# Designing a minibinder for the flagellar protein FlgN

The binder covers a helical surface of FlgN from Hyphomicrobiales, where leucines and alanines lie among polar and positively charged side chains. All structures and outcomes here are computed predictions, and none has been measured.

Target: MVEQRIDSLRKREEEDHRSIIQVLEAIGACLDGERDMLADRRLSELQAYNTRKSRLLYELSRAINGNPGWRRIAGLRERLDDLNSKLRANARSLQAQAAAVRSVADLVINEIRDSEDDGTYSTASVAGRL

Starting binder: SEEQKEFEEAMKEYEEILAEEPESEEDKLKIQARGAIAEAKVLAKANPGFDKNFDPKKVLKDIVN

Backbone model:
């Protein structure tokens, strides 16, 4: 009787830990999909990934709050560090793409300014710079 | 709990960043990058080895360089 209850509590704890790990893996898969989306420049999908990430983060909070032993999950720190690494890589990719967008805009602005500083607006003047 | 409150504060910051209205394509991408760093902070609240010196501004600057 007592031995069966102890076994039942151990199984429930293992199921709760598995639930937390499953949420972490879902977050990782979402970040991998976001990485691929950024590499393909499919930026119209940003909102969908943001919505899914928010949902998964709240699921993680609920799973942790319902499991007071969650800090004892084997490999938890390594899994969280891996997710953090994926997040930083995605942030790096986003910053690089933003910088590229800025660089194109700056080139256009500088071409306009160079034309105005010359005091001429003719195509021959621009061609003379080649 | 204190941990729960810290988690919810980090989640609020994350959601506020993503709700910002972008002014340009560049701004849209920068908002998303800040969102990624805020998400890292959310996950750091769950990490037993949380770095108390975590500074989102410094991390974001290091990523750009």
């Amino acid at each position: 009787m007592v031995e069966q209850r102890i076994d039942s509590l151990r199984k429930r704890e293992e199921e709760d830990h598995r639930s937390i790990i499953q949420v972490l893996e879902a977050i990782g898969a979402c970040l991998d999909g976001e990485r691929d989306m950024l590499a393909d420049r499919r930026l119209s999908e940003l909102q969908a990934y943001n919505t899914r990430k928010s949902r998964l983060l709240y699921e993680l909070s609920r799973a942790i709050n319902g499991n007071p032993g969650w800090r004892r999950i084997a490999g938890l720190r390594e899994r969280l560090d891996d997710l953090n690494s994926k997040l930083r890589a995605n942030a790096r990719s986003l910053q690089a793409q933003a910088a590229a967008v800025r660089s194109v805009a700056d080139l256009v602005i500088n071409e306009i300014r160079d034309s105005e500083d010359d005091g001429t607006y003719s195509t021959a003047s621009v061609a003379g710079r080649l | 709990s204190e941990e729960q409150k810290e988690f919810e504060e980090a989640m609020k910051e994350y959601e506020e960043i993503l709700a910002e209205e972008p002014e340009s394509e560049e701004d849209k991408l920068k908002i998303q990058a800040r969102g990624a760093i805020a998400e890292a902070k959310v996950l750091a609240k769950a990490n037993p080895g949380f770095d108390k010196n975590f500074d989102p501004k410094k991390v974001l600057k290091d990523i750009v360089n």

Each variant edits the running best, initially this starting binder, and is compared with it.

## Variant 1

Q: What does V64→I do in the binder's third helix?

A: It ranks about level, so V64 stays. Valine only grazes target Q95, and the larger isoleucine finds no lasting partner. Elsewhere, binder E15 gains a hydrogen bond to target S54.

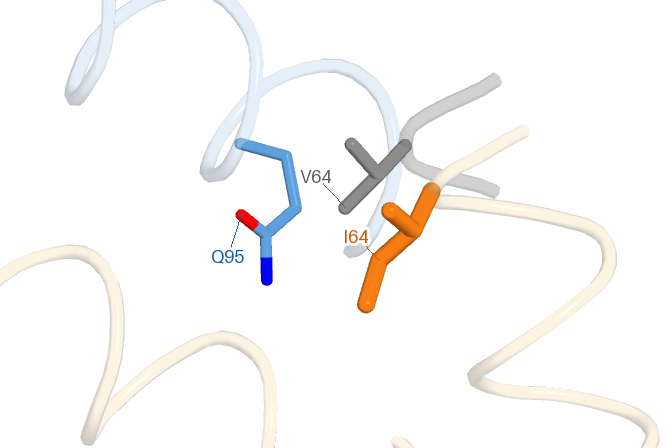
V64→I beside target Q95, with the old side chain gray, the new one orange and target residues blue. Each close-up shows one of several predicted models, with close polar atoms joined by dashes; the text follows the consensus of the predictions, so the two can differ.

## Variant 2

Q: How does F7→N + E25→L fare, across the first two helices?

A: It ranks lower. Originally, binder F7 rests on target S61, and binder E25 on target V101. Losing the aromatic ring may matter, but the variant cannot be placed reliably and the edits are not separated.

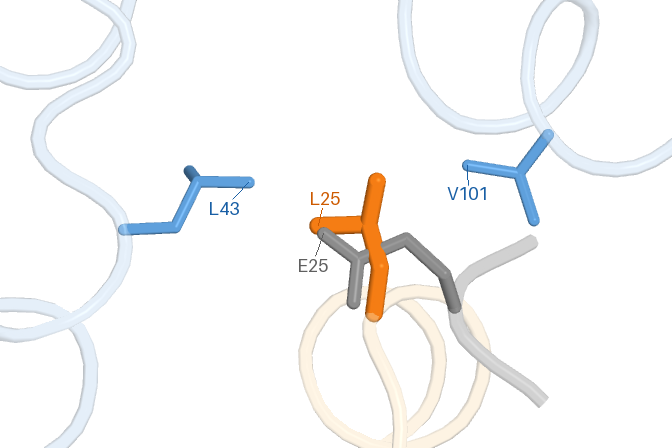
E25→L near target L43 and V101.

## Variant 3

Q: What about E3→D + L29→M, in the same helices?

A: The calculation disfavors the pair, and its placement is uncertain. Binder E3 forms a salt bridge with target R71, which shorter aspartate might struggle to reach. Binder L29 nestles against target L43, Q97 and A98, where flexible methionine may fit differently.

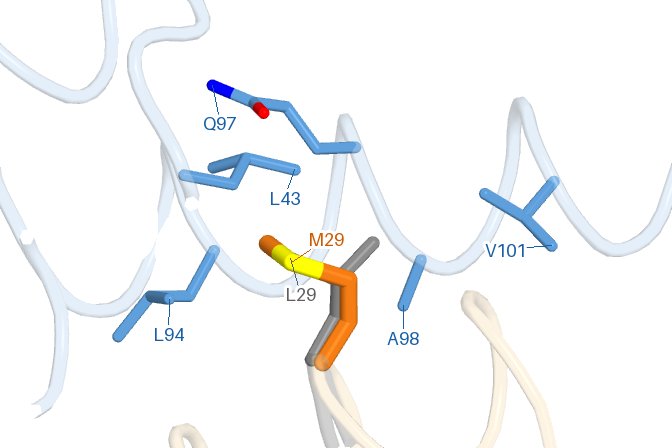
L29→M among target L43, L94, Q97, A98 and V101.

## Variant 4

Q: How does M11→H + A40→R compare?

A: It comes out behind in the prediction, with no dependable model of the complex. Binder M11 lies against target L57 and Y58, while binder A40 brushes target L87. Both edits bring polar groups near hydrophobic surface, a plausible cost.

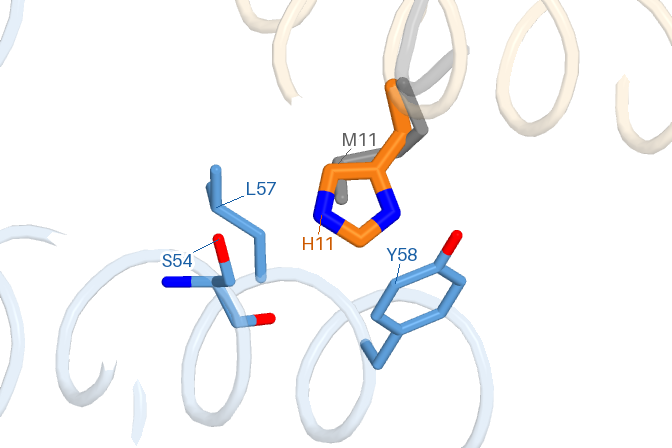
M11→H near target S54, L57 and Y58, overlaid on the earlier design's pose.

## Variant 5

Q: What follows from E26→W + A40→M in the second helix?

A: This variant ranks lower. Binder E26 touches target A98 and V101 and pairs with R102, a salt bridge tryptophan cannot form. Methionine adds bulk near target L87. Without a trustworthy placement, either edit could be responsible.

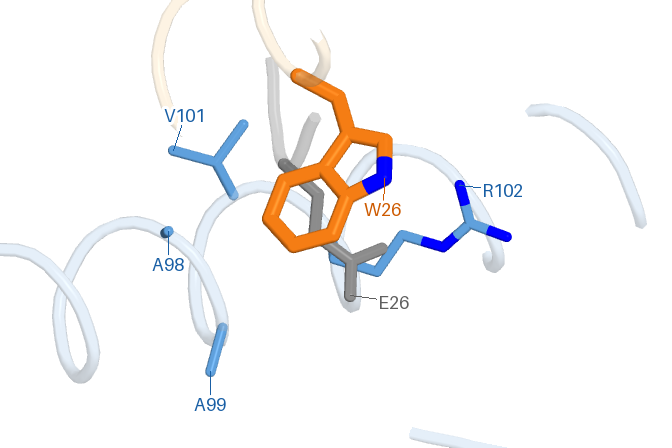
E26→W beside target A98, A99, V101 and R102.

## Variant 6

Q: And E3→V + L29→M?

A: The pair is disfavored, its position unresolved. Valine cannot keep the salt bridge to target R71, and methionine again replaces the leucine against target L43, Q97 and A98. Since L29→M is never tried alone, its share is unknown.

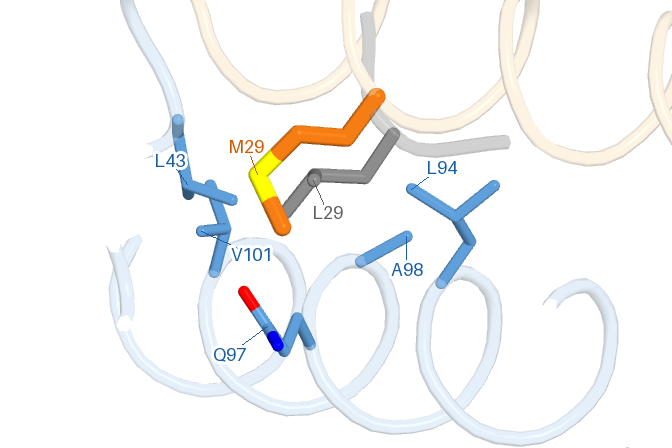
L29→M with target L43, L94, Q97, A98 and V101.

## Variant 7

Q: What does A33→S do in the second helix?

A: It ranks far higher and becomes the running best. Alanine simply leans on target Q95. Serine touches both L94 and Q95, and hydrogen-bonds to Q95 and the backbone of target A91. A hydroxyl that finds polar partners while adding little bulk probably explains the gain.

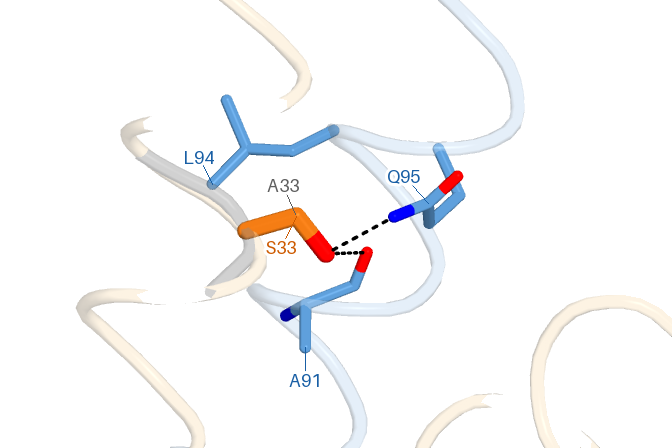
A33→S beside target A91, L94 and Q95.

## Variant 8

Q: How does E26→L + E39→D fare on that helix?

A: It falls far behind in the prediction and cannot be positioned with confidence. Binder E26 pairs with target R102, while binder E39 pairs with target K53 and lies along L57 and L87. Leucine removes one charge, and aspartate shortens the other's reach, perhaps disturbing both bridges.

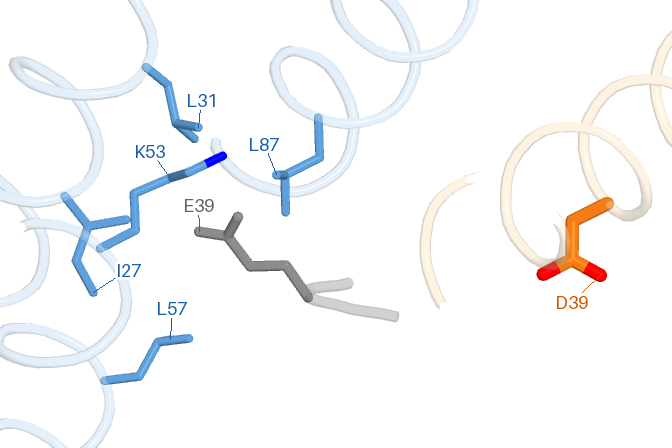
E39→D near target K53, L57 and L87, overlaid on the earlier design's pose.

## Variant 9

Q: What happens with E15→Q in the first helix?

A: The calculation disfavors it. Glutamate rests against target Y58 and hydrogen-bonds to it, whereas glutamine only skims S54 and Y58. Binder Y14 also loses target L57, and new contacts from binder Q4 and E25 evidently do not compensate. The charged carboxylate may be the better partner for tyrosine's hydroxyl.

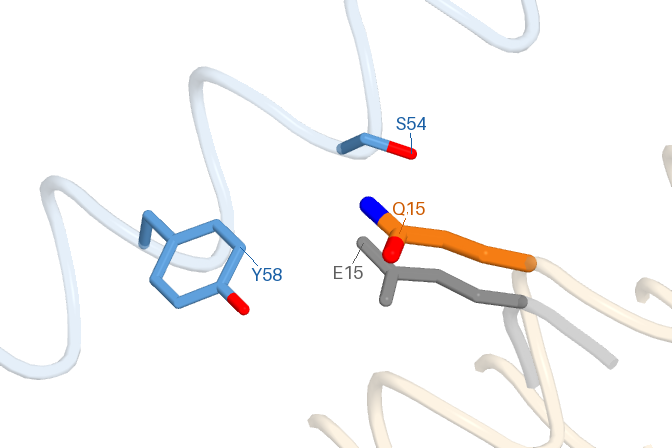
E15→Q beside target S54 and Y58.

## Variant 10

Q: What does L29→F do on its own?

A: It ranks far lower, with no reliable placement. Leucine fits among target L43, Q97 and A98. Phenylalanine is also hydrophobic, so the broad, rigid shape of its ring is the likelier problem.

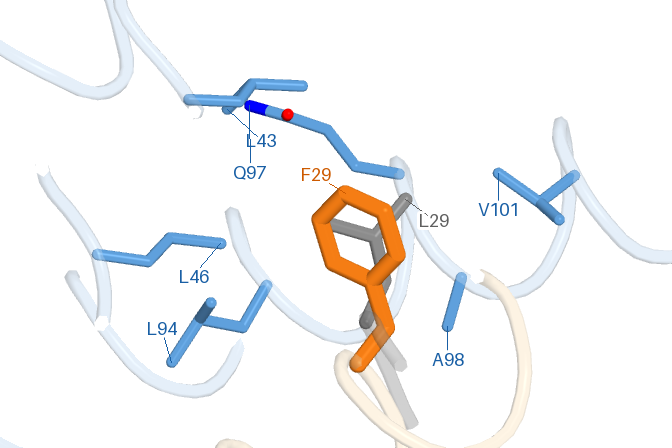
L29→F among target L43, L46, L94, Q97, A98 and V101.

## Variant 11

Q: What about F7→D + Y14→F, both in the first helix?

A: The prediction puts it far behind and leaves its position unclear. Aspartate replaces the ring against target S61, and binder Y14, which covers target S54 and L57, loses its hydroxyl. Both polar replacements for F7 accompany losses, though neither is isolated.

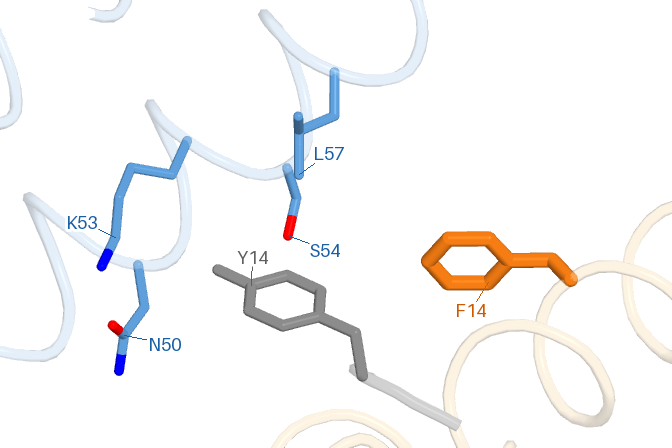
Y14→F near target N50, K53, S54 and L57, overlaid on the earlier design's pose.

## Variant 12

Q: How does E26→Q + E39→K compare?

A: It is strongly disfavored, and the modelled complex is unreliable. Glutamine neutralizes the partner of target R102, while lysine puts a positive charge beside target K53. Both salt bridges become impossible, and repulsion may add to the cost.

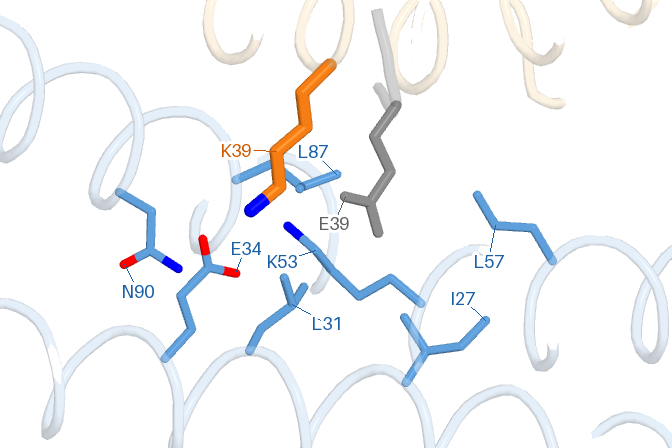
E39→K near target K53, L57 and L87, overlaid on the earlier design's pose.

## Variant 13

Q: What comes of E39→F + N47→F, in the second helix and the following loop?

A: The pair comes out ahead in the prediction and is carried forward. F39 gives up the salt bridge but still touches target K53, L57 and L87, adding I27. Where asparagine met only target L80, F47 also reaches L24, L60, I64 and W70.

Other contacts shift too: binder S33 loses target Q95, while binder Q32 gains a hydrogen bond to target E34. Covering more hydrophobic surface probably drives the improvement, but neither edit can claim it alone.

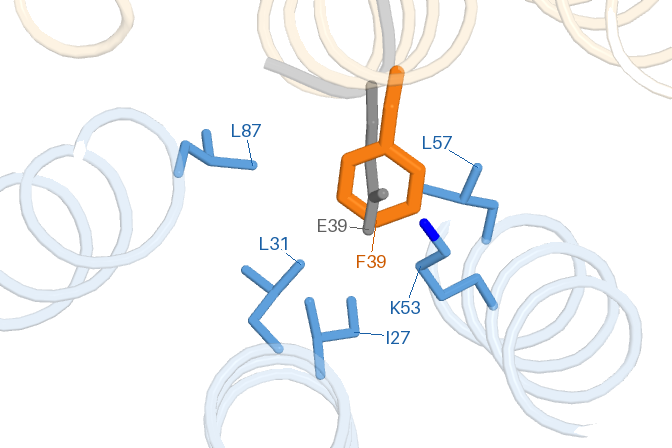
E39→F among target I27, L31, K53, L57 and L87.

## Variant 14

Q: What does the binder edit L43→I do in the second helix?

A: The ranking hardly moves, so leucine stays. Leucine contacts target L57, and isoleucine contacts target L83 instead, apparently an even trade of hydrophobic partners.

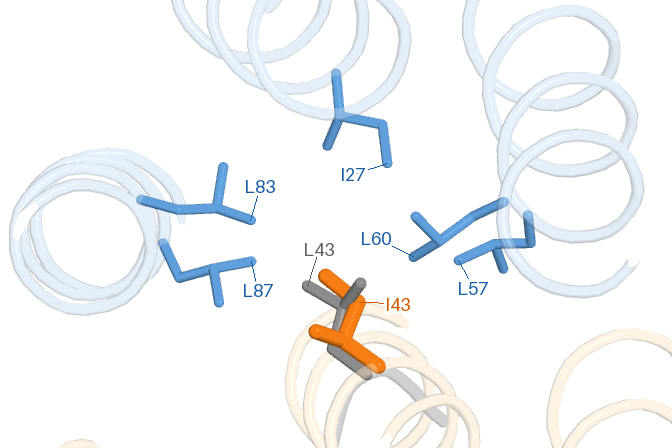
Binder L43→I among target I27, L57, L60, L83 and L87.

## Variant 15

Q: How does A46→L + P56→V fare, in the second and third helices?

A: The calculation favors it, and both edits join the running best. Alanine scarcely reaches target L60 and I64, whereas leucine settles against both and S61. Neither residue at binder position 56 holds a target contact. The added packing is the visible explanation, but valine could contribute through the binder's fold.

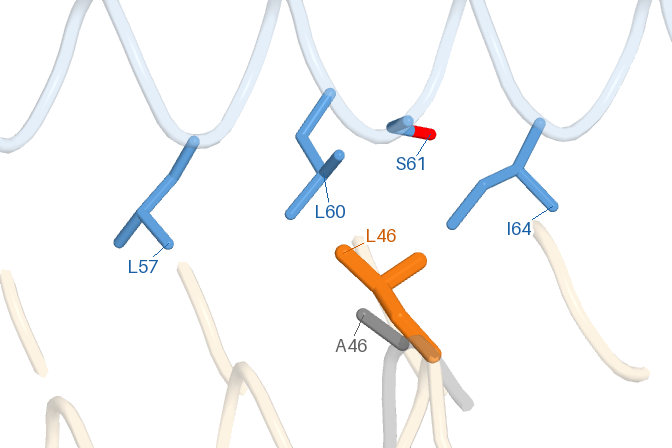
A46→L beside target L57, L60, S61 and I64.

## Variant 16

Q: What happens with F39→I?

A: It ranks about the same, and F39 remains. Isoleucine loses target I27 but keeps K53, L57 and L87, while binder S33 regains its hydrogen bond to target A91's backbone. An aromatic ring seems optional here.

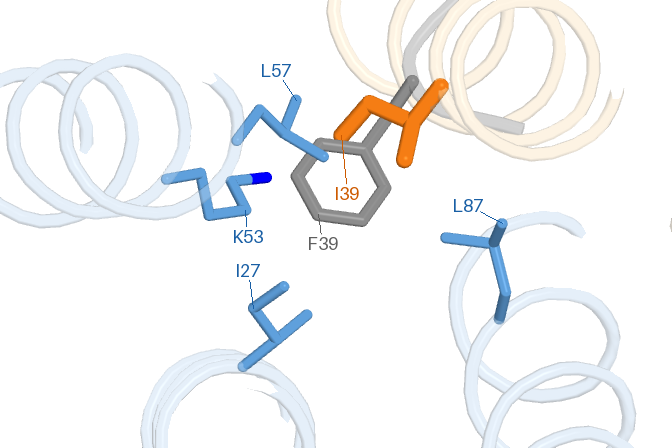
F39→I among target I27, K53, L57 and L87.

## Variant 17

Q: And L18→M + D62→W, in the first and third helices?

A: The prediction is essentially tied, so neither is kept. Methionine touches target N50 just as leucine does. Tryptophan lies against target R92 and Q95, where aspartate merely brushed Q95, yet the extra contact brings no evident benefit.

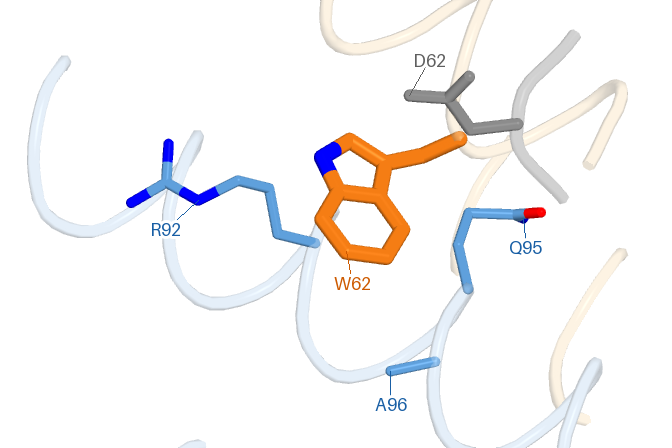
D62→W beside target R92, Q95 and A96.

## Variant 18

Q: What does F50→Y do in the loop?

A: It finishes roughly level, leaving F50 in place. Phenylalanine contacts target L80, L83 and N84, with a backbone hydrogen bond to N84. Tyrosine keeps L80 but turns to W70, L76 and R77, while binder N53 bonds to N84 through its backbone. The two arrangements appear comparable.

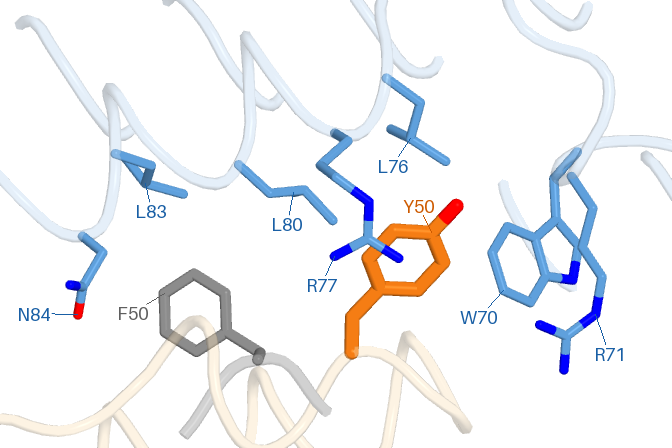
F50→Y among target W70, L76, R77, L80, L83 and N84.

## What this target wants from a binder

The overall best is variant 15, carrying A33→S + E39→F + A46→L + N47→F + P56→V. It ranks far above the start, with a confidently predicted interface.

Final binder: SEEQKEFEEAMKEYEEILAEEPESEEDKLKIQSRGAIAFAKVLAKLFPGFDKNFDVKKVLKDIVN

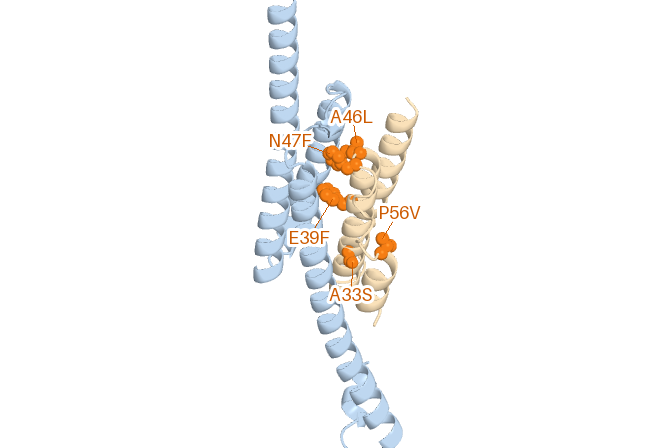
The final complex, with the target pale blue, the binder pale orange and side chains that differ from the start as orange spheres.

The predictions favor hydrophobic side chains along the binder's second helix and loop: phenylalanine or isoleucine at 39, leucine or isoleucine at 43, leucine at 46, phenylalanine at 47 and an aromatic ring at 50. These cover the target patch around L57, L60, I64, L80 and L87, although the gains come from paired edits. Binder F7, M11 and Y14 line the neighboring target surface from S54 to S61.

The clearest single gain is serine at binder position 33, though its modelled hydrogen bonds come and go in later designs. The calculations also favor keeping binder L29 against target A98 and binder E15 in the first helix, so avoid phenylalanine and glutamine, respectively, at those positions. More tentatively, because the evidence comes from pairs, keep binder E26 near target R102, and avoid polar replacements at binder positions 7 and 11 and aspartate or lysine at 39.